# Side-chain swaps in a minibinder against ribosomal protein uL29

A small threonine, surrounded by long, charged side chains, marks the middle of the helical site examined here. It belongs to the target, bacterial large ribosomal subunit protein uL29, which faces an 80-residue minibinder. All complexes are computed models, and every binding outcome is a prediction drawn from them rather than a measurement.

Target sequence: MSAVTTSLRALPDDQLKQELESAHQALFNLRFQAATRQLANNSEVAKARKRIARVRTLLKEREILAEIDAAAGKE

Starting binder sequence: MSEEELVKEMKKTVKQIANRIAYLYDIQPDDFAEDFAEIFYGLIKEITKSPIKNKEKLRLLRELLKFLEEVIEEAEDEDD

Co-folded model of the target and the binder:
């Protein structure tokens, strides 16, 4: 597991959701820069997409594990 | 759906997830694909071993496959 994903996994839900919002804003800004030919390094768009995917996957993991617990009738 | 049919569909869905993870490695051969493979196989293990009905296991596996397709779609859009 990469250091990036390990550090994101340590965040509480509200902070991880904040990271998702920040990553979406970063992607929007980078796409605007690319569309206006101001972006020198196109790899920044790919990095922003990967960060969004990492955060979404960690949030989904938490969601699936919670659904397992609920289906098991723990309450 | 019978328990036998549910188990058959669960095996089919797991195979589809594995095929899509292999594809993710093809388009993104770096630690990104490794991180997701580790997470998705961990979730398959947790779903499979859980004390829930097979109908629920199948629903969760299908939800996981659908999400994996979204991750792959995001990876395919890079640097076009």
């Amino acid at each position: 597991m990469s250091a990036v994903t390990t550090s994101l996994r340590a965040l509480p839900d509200d902070q991880l959701k904040q990271e998702l919002e920040s990553a979406h804003q970063a992607l929007f800004n980078l796409r605007f820069q690319a569309a206006t030919r101001q972006l020198a390094n196109n790899s920044e768009v790919a990095k922003a997409r990967k960060r969004i995917a990492r955060v979404r996957t960690l949030l989904k993991e938490r969601e699936i594990l919670a659904e397992i617990d609920a289906a098991a009738g723990k309450e | 759906m019978s328990e036998e049919e549910l188990v058959k569909e669960m095996k089919k869905t797991v195979k589809q997830i594995a095929n899509r993870i292999a594809y993710l490695y093809d388009i993104q051969p770096d630690d990104f694909a490794e991180d997701f493979a580790e997470i998705f196989y961990g979730l398959i293990k947790e779903i499979t071993k859980s004390p829930i009905k097979n109908k629920e296991k199948l629903r969760l596996l299908r939800e996981l496959l659908k999400f994996l397709e979204e991750v792959i779609e995001e990876a395919e859009d890079e640097d076009d």

Each round applies a set of swaps to the template, the best binder so far.

## Round 1: F67V, E78D

Together, F67V and E78D are expected to reduce affinity sharply. In binder helix 3, F67 lies against target R56, T57 and K60, whereas the smaller valine reaches only K60. Binder loop position 78 hardly meets the target with either side chain, so the lost ring is the likelier cause. The starting design remains the template.

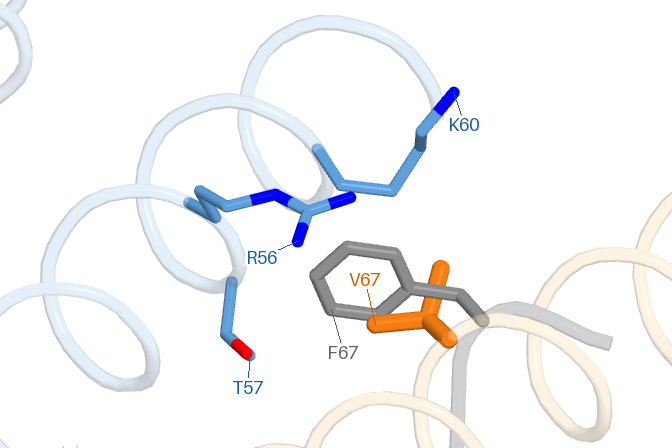
F67V near target R56, T57 and K60, with the old side chain gray, the new one orange and target residues blue. Only one of the repeated predictions is pictured each time, with dashes for its possible hydrogen bonds; a bond that most other predictions lack is treated as absent in the text.

## Round 2: E56T, F67H, D77L, E78S

With E56T, F67H, D77L and E78S, the design is more likely to bind, by the model. H67 keeps the phenylalanine's contacts and adds a hydrogen bond to target T57, suggesting that a polar ring suits this spot. T56, also in binder helix 3, gains a hydrogen bond to target E75.

In the binder's tail, position 77 loses its backbone hydrogen bond to target R49, and position 78 stays peripheral. Binder E74 shifts its salt bridge from target R56 to R49. All four swaps enter the template, their separate contributions unknown.

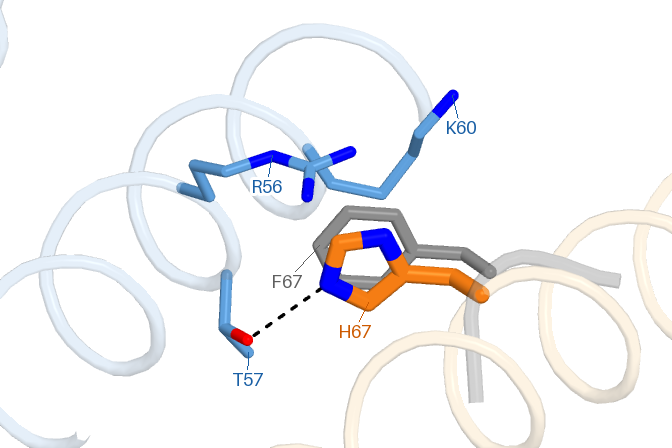
F67H beside target R56, T57 and K60.

## Round 3: F32H, R59W

The swaps F32H and R59W are predicted to impair binding severely and are dropped. In binder helix 2, H32 gains a hydrogen bond to target R54 but gives up the phenylalanine's contact with A53. In helix 3, W59 rests against target E67 without the arginine's salt bridge. Binder D31 also loses its bridge to target R54, so weaker charge pairing may contribute.

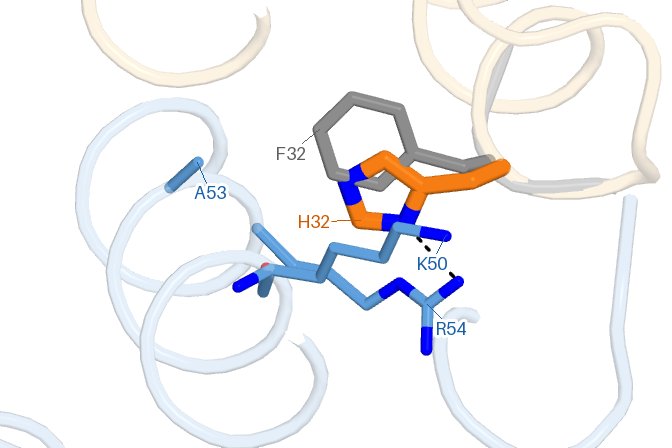
F32H with target K50, A53 and R54.

## Round 4: E74D, S78K

Introducing E74D and S78K leaves predicted affinity about the same. The shorter acid at binder position 74 pairs with target R56 instead of R49, while binder D79 picks up R49. K78, like the serine, only grazes that arginine. The salt bridges appear to rearrange without net benefit, and the template stands.

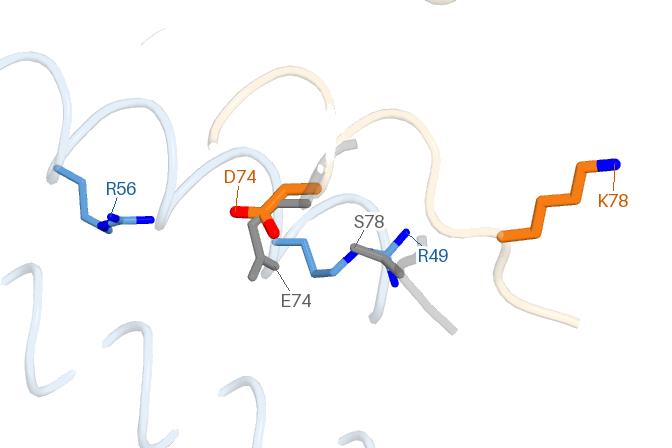
E74D and S78K near target R49 and R56.

## Round 5: D31R, E38Q, R59K, E63I

A design carrying D31R, E38Q, R59K and E63I is far less likely to bind, by the model, and is set aside. It has no reliable placement, so its contacts are unknown. In the template, binder D31, R59 and E63 form salt bridges with target R54, E67 and K60, respectively, and binder E38 hydrogen-bonds to the backbone of target M1. Disturbing several polar links at once, with a charge reversal facing target R54, is a plausible cause.

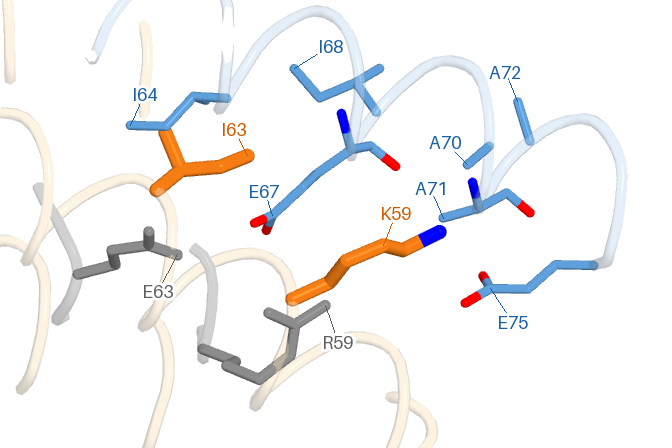
E63I and R59K, overlaid on the template's pose, near target I64, E67, I68 and A71.

## Round 6: D31E, E74L

Combining D31E with E74L is expected to enhance affinity. In binder helix 3, L74 trades a salt bridge with target R49 for contact with A53, whose methyl group offers a nonpolar seat. In helix 2, E31 still touches target S2 but lacks the aspartate's bridge to R54. Exposed salt bridges often contribute little, so the hydrophobic contact may outweigh these losses. Both swaps are carried forward.

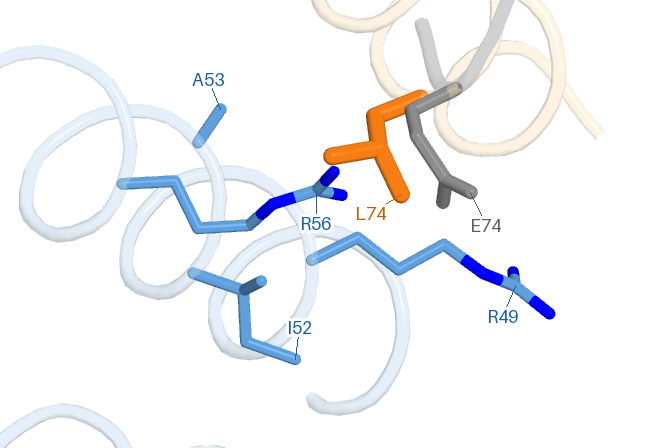
E74L among target R49, I52, A53 and R56.

## Round 7: F40I, E70D

For F40I with E70D, the model predicts greatly impaired binding. In the template, F40 of helix 2 meets target T57, and E70 of helix 3 pairs with target R56. The smaller replacements might fall short of these partners, but the variant's placement is too uncertain to tell. Neither swap is kept.

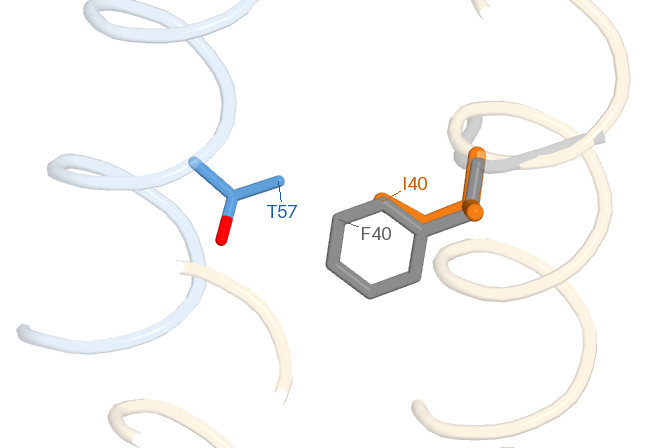
F40I, superimposed on the template's pose, beside target T57.

## Round 8: L43Y, L74D

L43Y and L74D make the design much less likely to bind, by the model. L43, in binder helix 2, nestles against target E61, I64 and L65. Tyrosine leaves the two hydrophobic partners and instead hydrogen-bonds to the backbone of target T57 and E61. Binder D74 only skims target A53, where leucine sits firmly. Lost nonpolar contact at both positions may explain the result, and the template is retained.

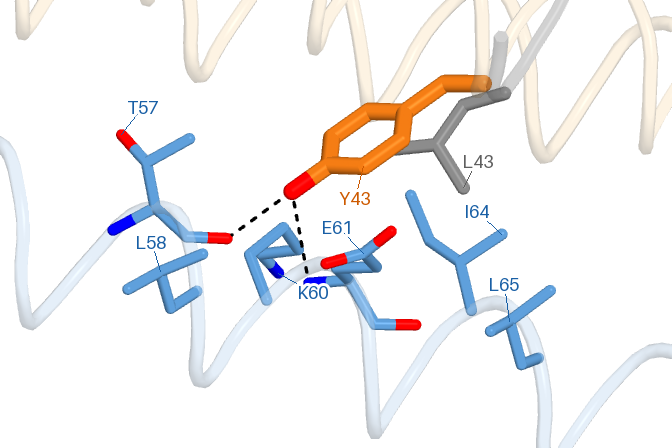
L43Y facing target T57, E61, I64 and L65.

## Round 9: F40L, L43N, L64Y, L74M

The set F40L, L43N, L64Y and L74M is expected to reduce affinity substantially and is discarded. On binder helix 2, L40 scarcely reaches target T57, and N43 hydrogen-bonds to target E61 but abandons I64 and L65. On helix 3, contacts broaden: Y64 adds target K60, and M74 spreads from target A53 to R49, I52 and R56. These additions apparently cannot offset the losses along helix 2.

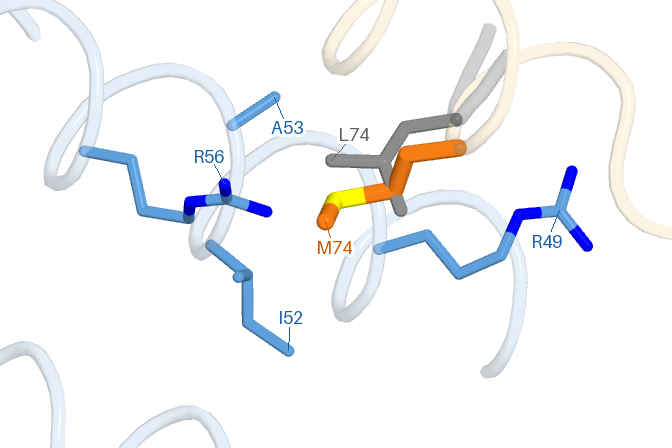
L74M with target R49, I52, A53 and R56.

## Round 10: F40K, E63M

Swapping in F40K and E63M is predicted to impair binding strongly. The binder adopts a different pose, in which K40 has no lasting contact to replace that of phenylalanine with target T57. Binder M63 touches target K60 and I64 and removes an acid from the vicinity of target E63 and E67. Any relief of repulsion seems insufficient, perhaps because a charge now replaces the ring at position 40. The template is unchanged.

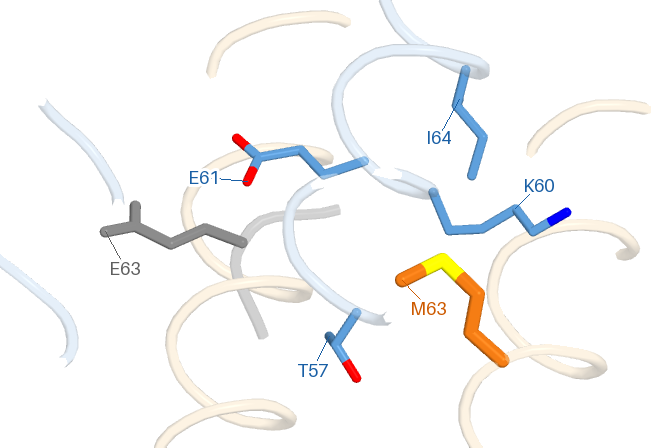
E63M near target T57, K60, E61 and I64, with the template laid onto the new pose.

## Round 11: Q28W, L43H, S50M, E70D

With Q28W, L43H, S50M and E70D, modeled binding becomes far less likely, and none is adopted. No dependable arrangement emerges to explain why. In the template's loops, Q28 hydrogen-bonds to target K50, and S50 lightly brushes target I68. The helical swaps put at risk binder L43's hydrophobic contacts and binder E70's salt bridge to target R56.

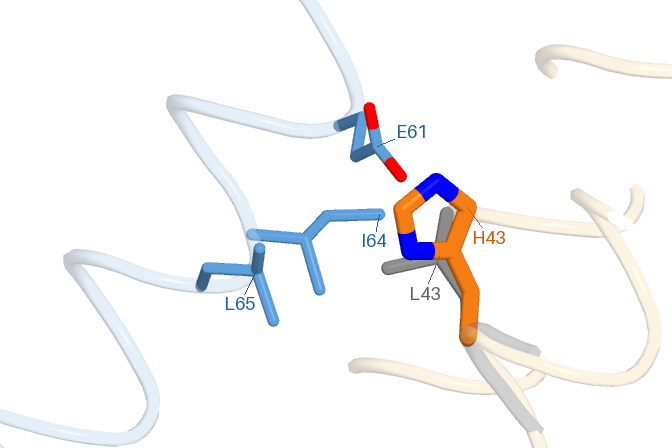
L43H, placed in the template's pose, near target E61, I64 and L65.

## Round 12: Q28D, D30N, D35N, E38D

Q28D, D30N, D35N and E38D together bring a large reduction in expected affinity. In helix 2 of the template, D35 hydrogen-bonds to target S2 and T5 and forms a salt bridge with R54. Neutral N35 retains only faint contact with S2 and T5. The shorter D38 loses the glutamate's hold on target M1, and binder loop positions 28 and 30 disengage from target K50. Loss of the network around the target's N-terminus probably matters, and the template stays.

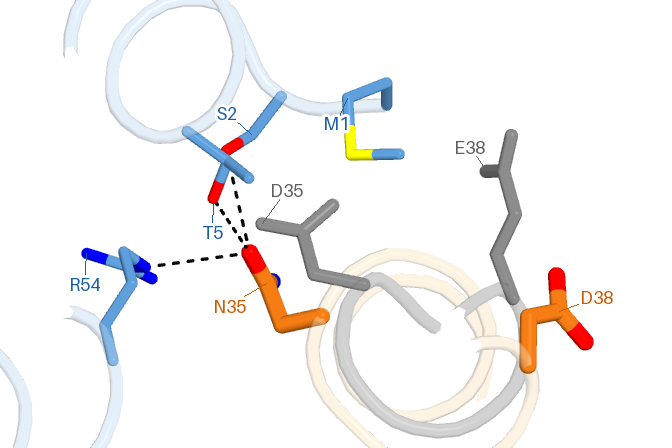
D35N and E38D with target M1, S2, T5 and R54.

## Round 13: E31L, E63D

The pair E31L and E63D is predicted to impair binding markedly and is not kept. Binder position 31 turns from target S2 to K50, while binder Q28 loses its hydrogen bond to that lysine and binder I39 parts from target M1. D63 gains a salt bridge to target K60 but remains close to target E63 and E67. A looser grip on the target's N-terminus is one possible reading.

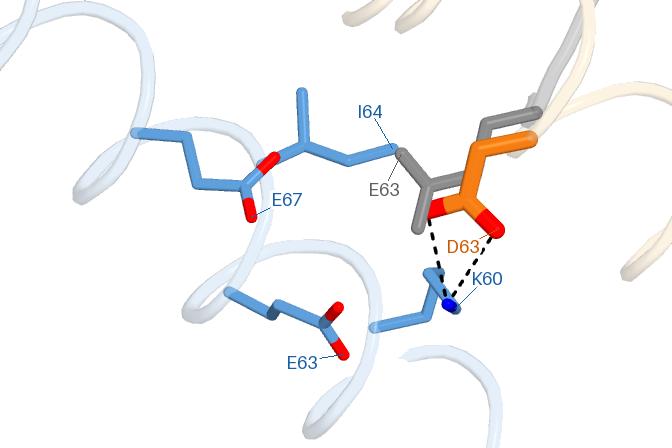
Binder swap E63D near target K60, E63, I64 and E67.

## Round 14: F32Y, F40W

After F32Y and F40W, the design is much less likely to bind, by the model. Both helix 2 rings keep their partners: target K50 and A53 for position 32, and target T57 for position 40. The contacts do not explain this outcome. The template keeps both phenylalanines.

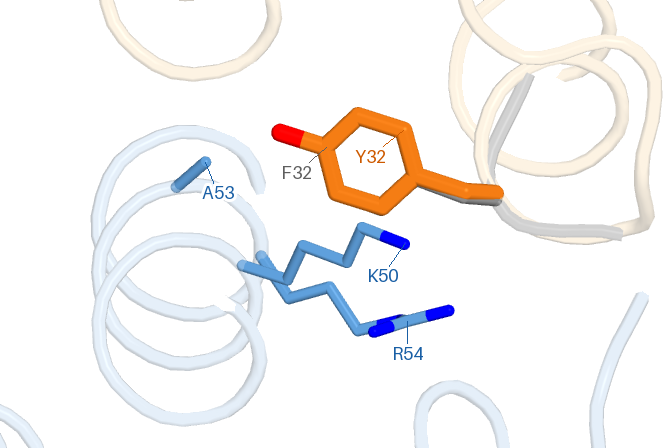
F32Y beside target K50, A53 and R54.

## Round 15: F36M, E46K

F36M and E46K, both in binder helix 2, are predicted to improve binding. M36 stays against target R54 and T57 but releases A53, and binder F32 gains contact with R54. K46 keeps the glutamate's contact with target L65 and also reaches I68. Flexible methionine may let neighboring side chains settle, while lysine's long hydrocarbon stem may suit the nonpolar patch. Both swaps join the template.

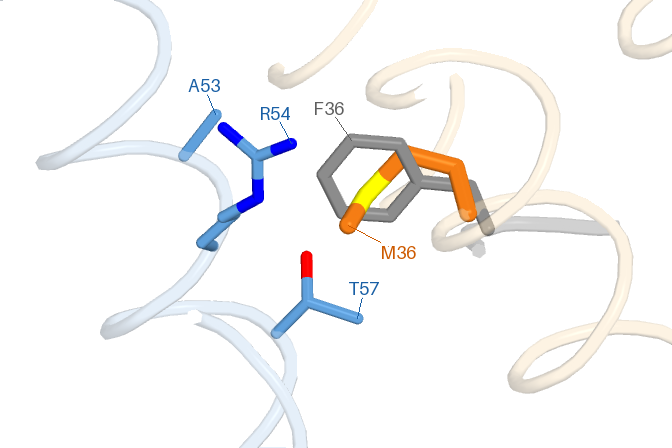
F36M against target A53, R54 and T57.

## Round 16: Q28T, D30E

Q28T with D30E has no appreciable effect on expected affinity. Both binder loop positions let go of target K50, removing a hydrogen bond and a salt bridge. New contacts appear elsewhere, including binder P29 with target K50 and binder I39 with target L58. The loop's polar links thus seem dispensable or readily compensated. The template is not replaced.

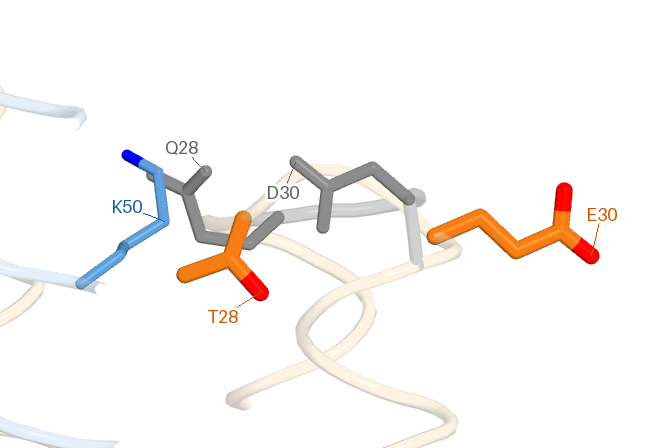
Q28T and D30E near target K50.

## Round 17: V7L, Q28A

A variant with V7L and Q28A is about as likely to bind as the template, by the model. Position 7, in binder helix 1, makes no persistent target contact before or after. A28 loses the glutamine's hydrogen bond and only grazes target K50, again suggesting that this bond contributes little. Neither swap is carried forward.

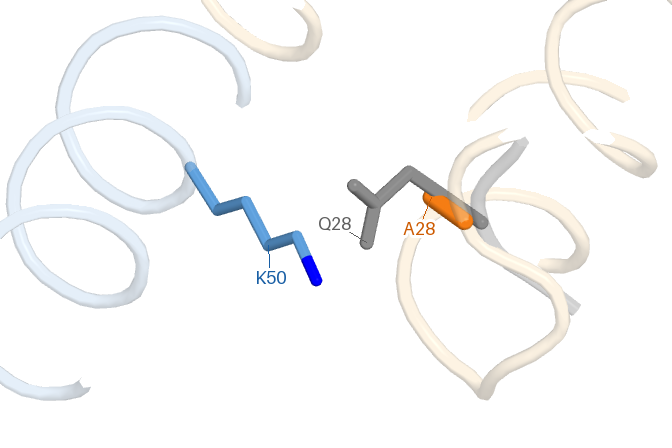
Q28A beside target K50.

## The resulting design

The best design is the template from round 15, which is expected to have much higher affinity than the start and has a confidently modeled interface. It carries D31E, F36M, E46K, E56T, F67H, E74L, D77L and E78S.

Final binder sequence: MSEEELVKEMKKTVKQIANRIAYLYDIQPDEFAEDMAEIFYGLIKKITKSPIKNKTKLRLLRELLKHLEEVIELAELSDD

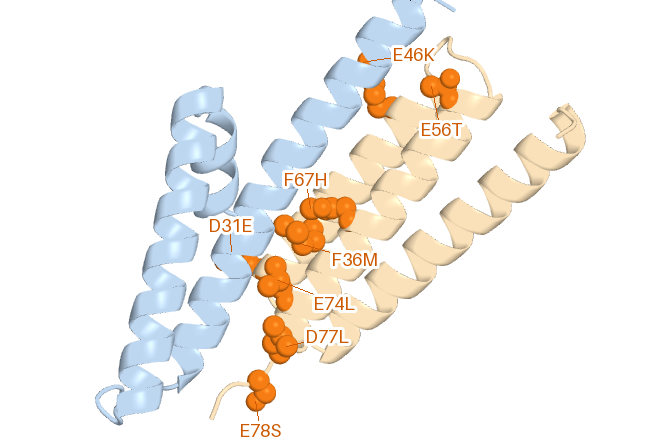
The whole final complex, with the target pale blue, the binder pale orange and side chains that differ from the start as orange spheres.

## What uL29 wants from a binder

The predictions favor a largely nonpolar face on binder helices 2 and 3, edged with polar partners. Because every round combines swaps, preferences at single positions are inferences.

On helix 2, the favored binder places F32 over target K50, A53 and R54, M36 and F40 against target T57, and L43 against target I64 and L65, with K46 extending to target I68. Its acids D35 and E38 secure the target's N-terminus. On helix 3, the predictions favor a hydrogen-bonding ring at position 67 for target T57, leucine at 74 for target A53 and a small hydrogen-bond donor at 56 for target E75. They also favor keeping binder R59 opposite target E67.

Changes to avoid are those that recur in designs with far weaker predicted binding: replacing binder F32 or F40, even with other aromatics, putting polar groups at position 43, altering binder E63 and shortening binder E70. Loop position 28 appears to accept small side chains, but without predicted gain.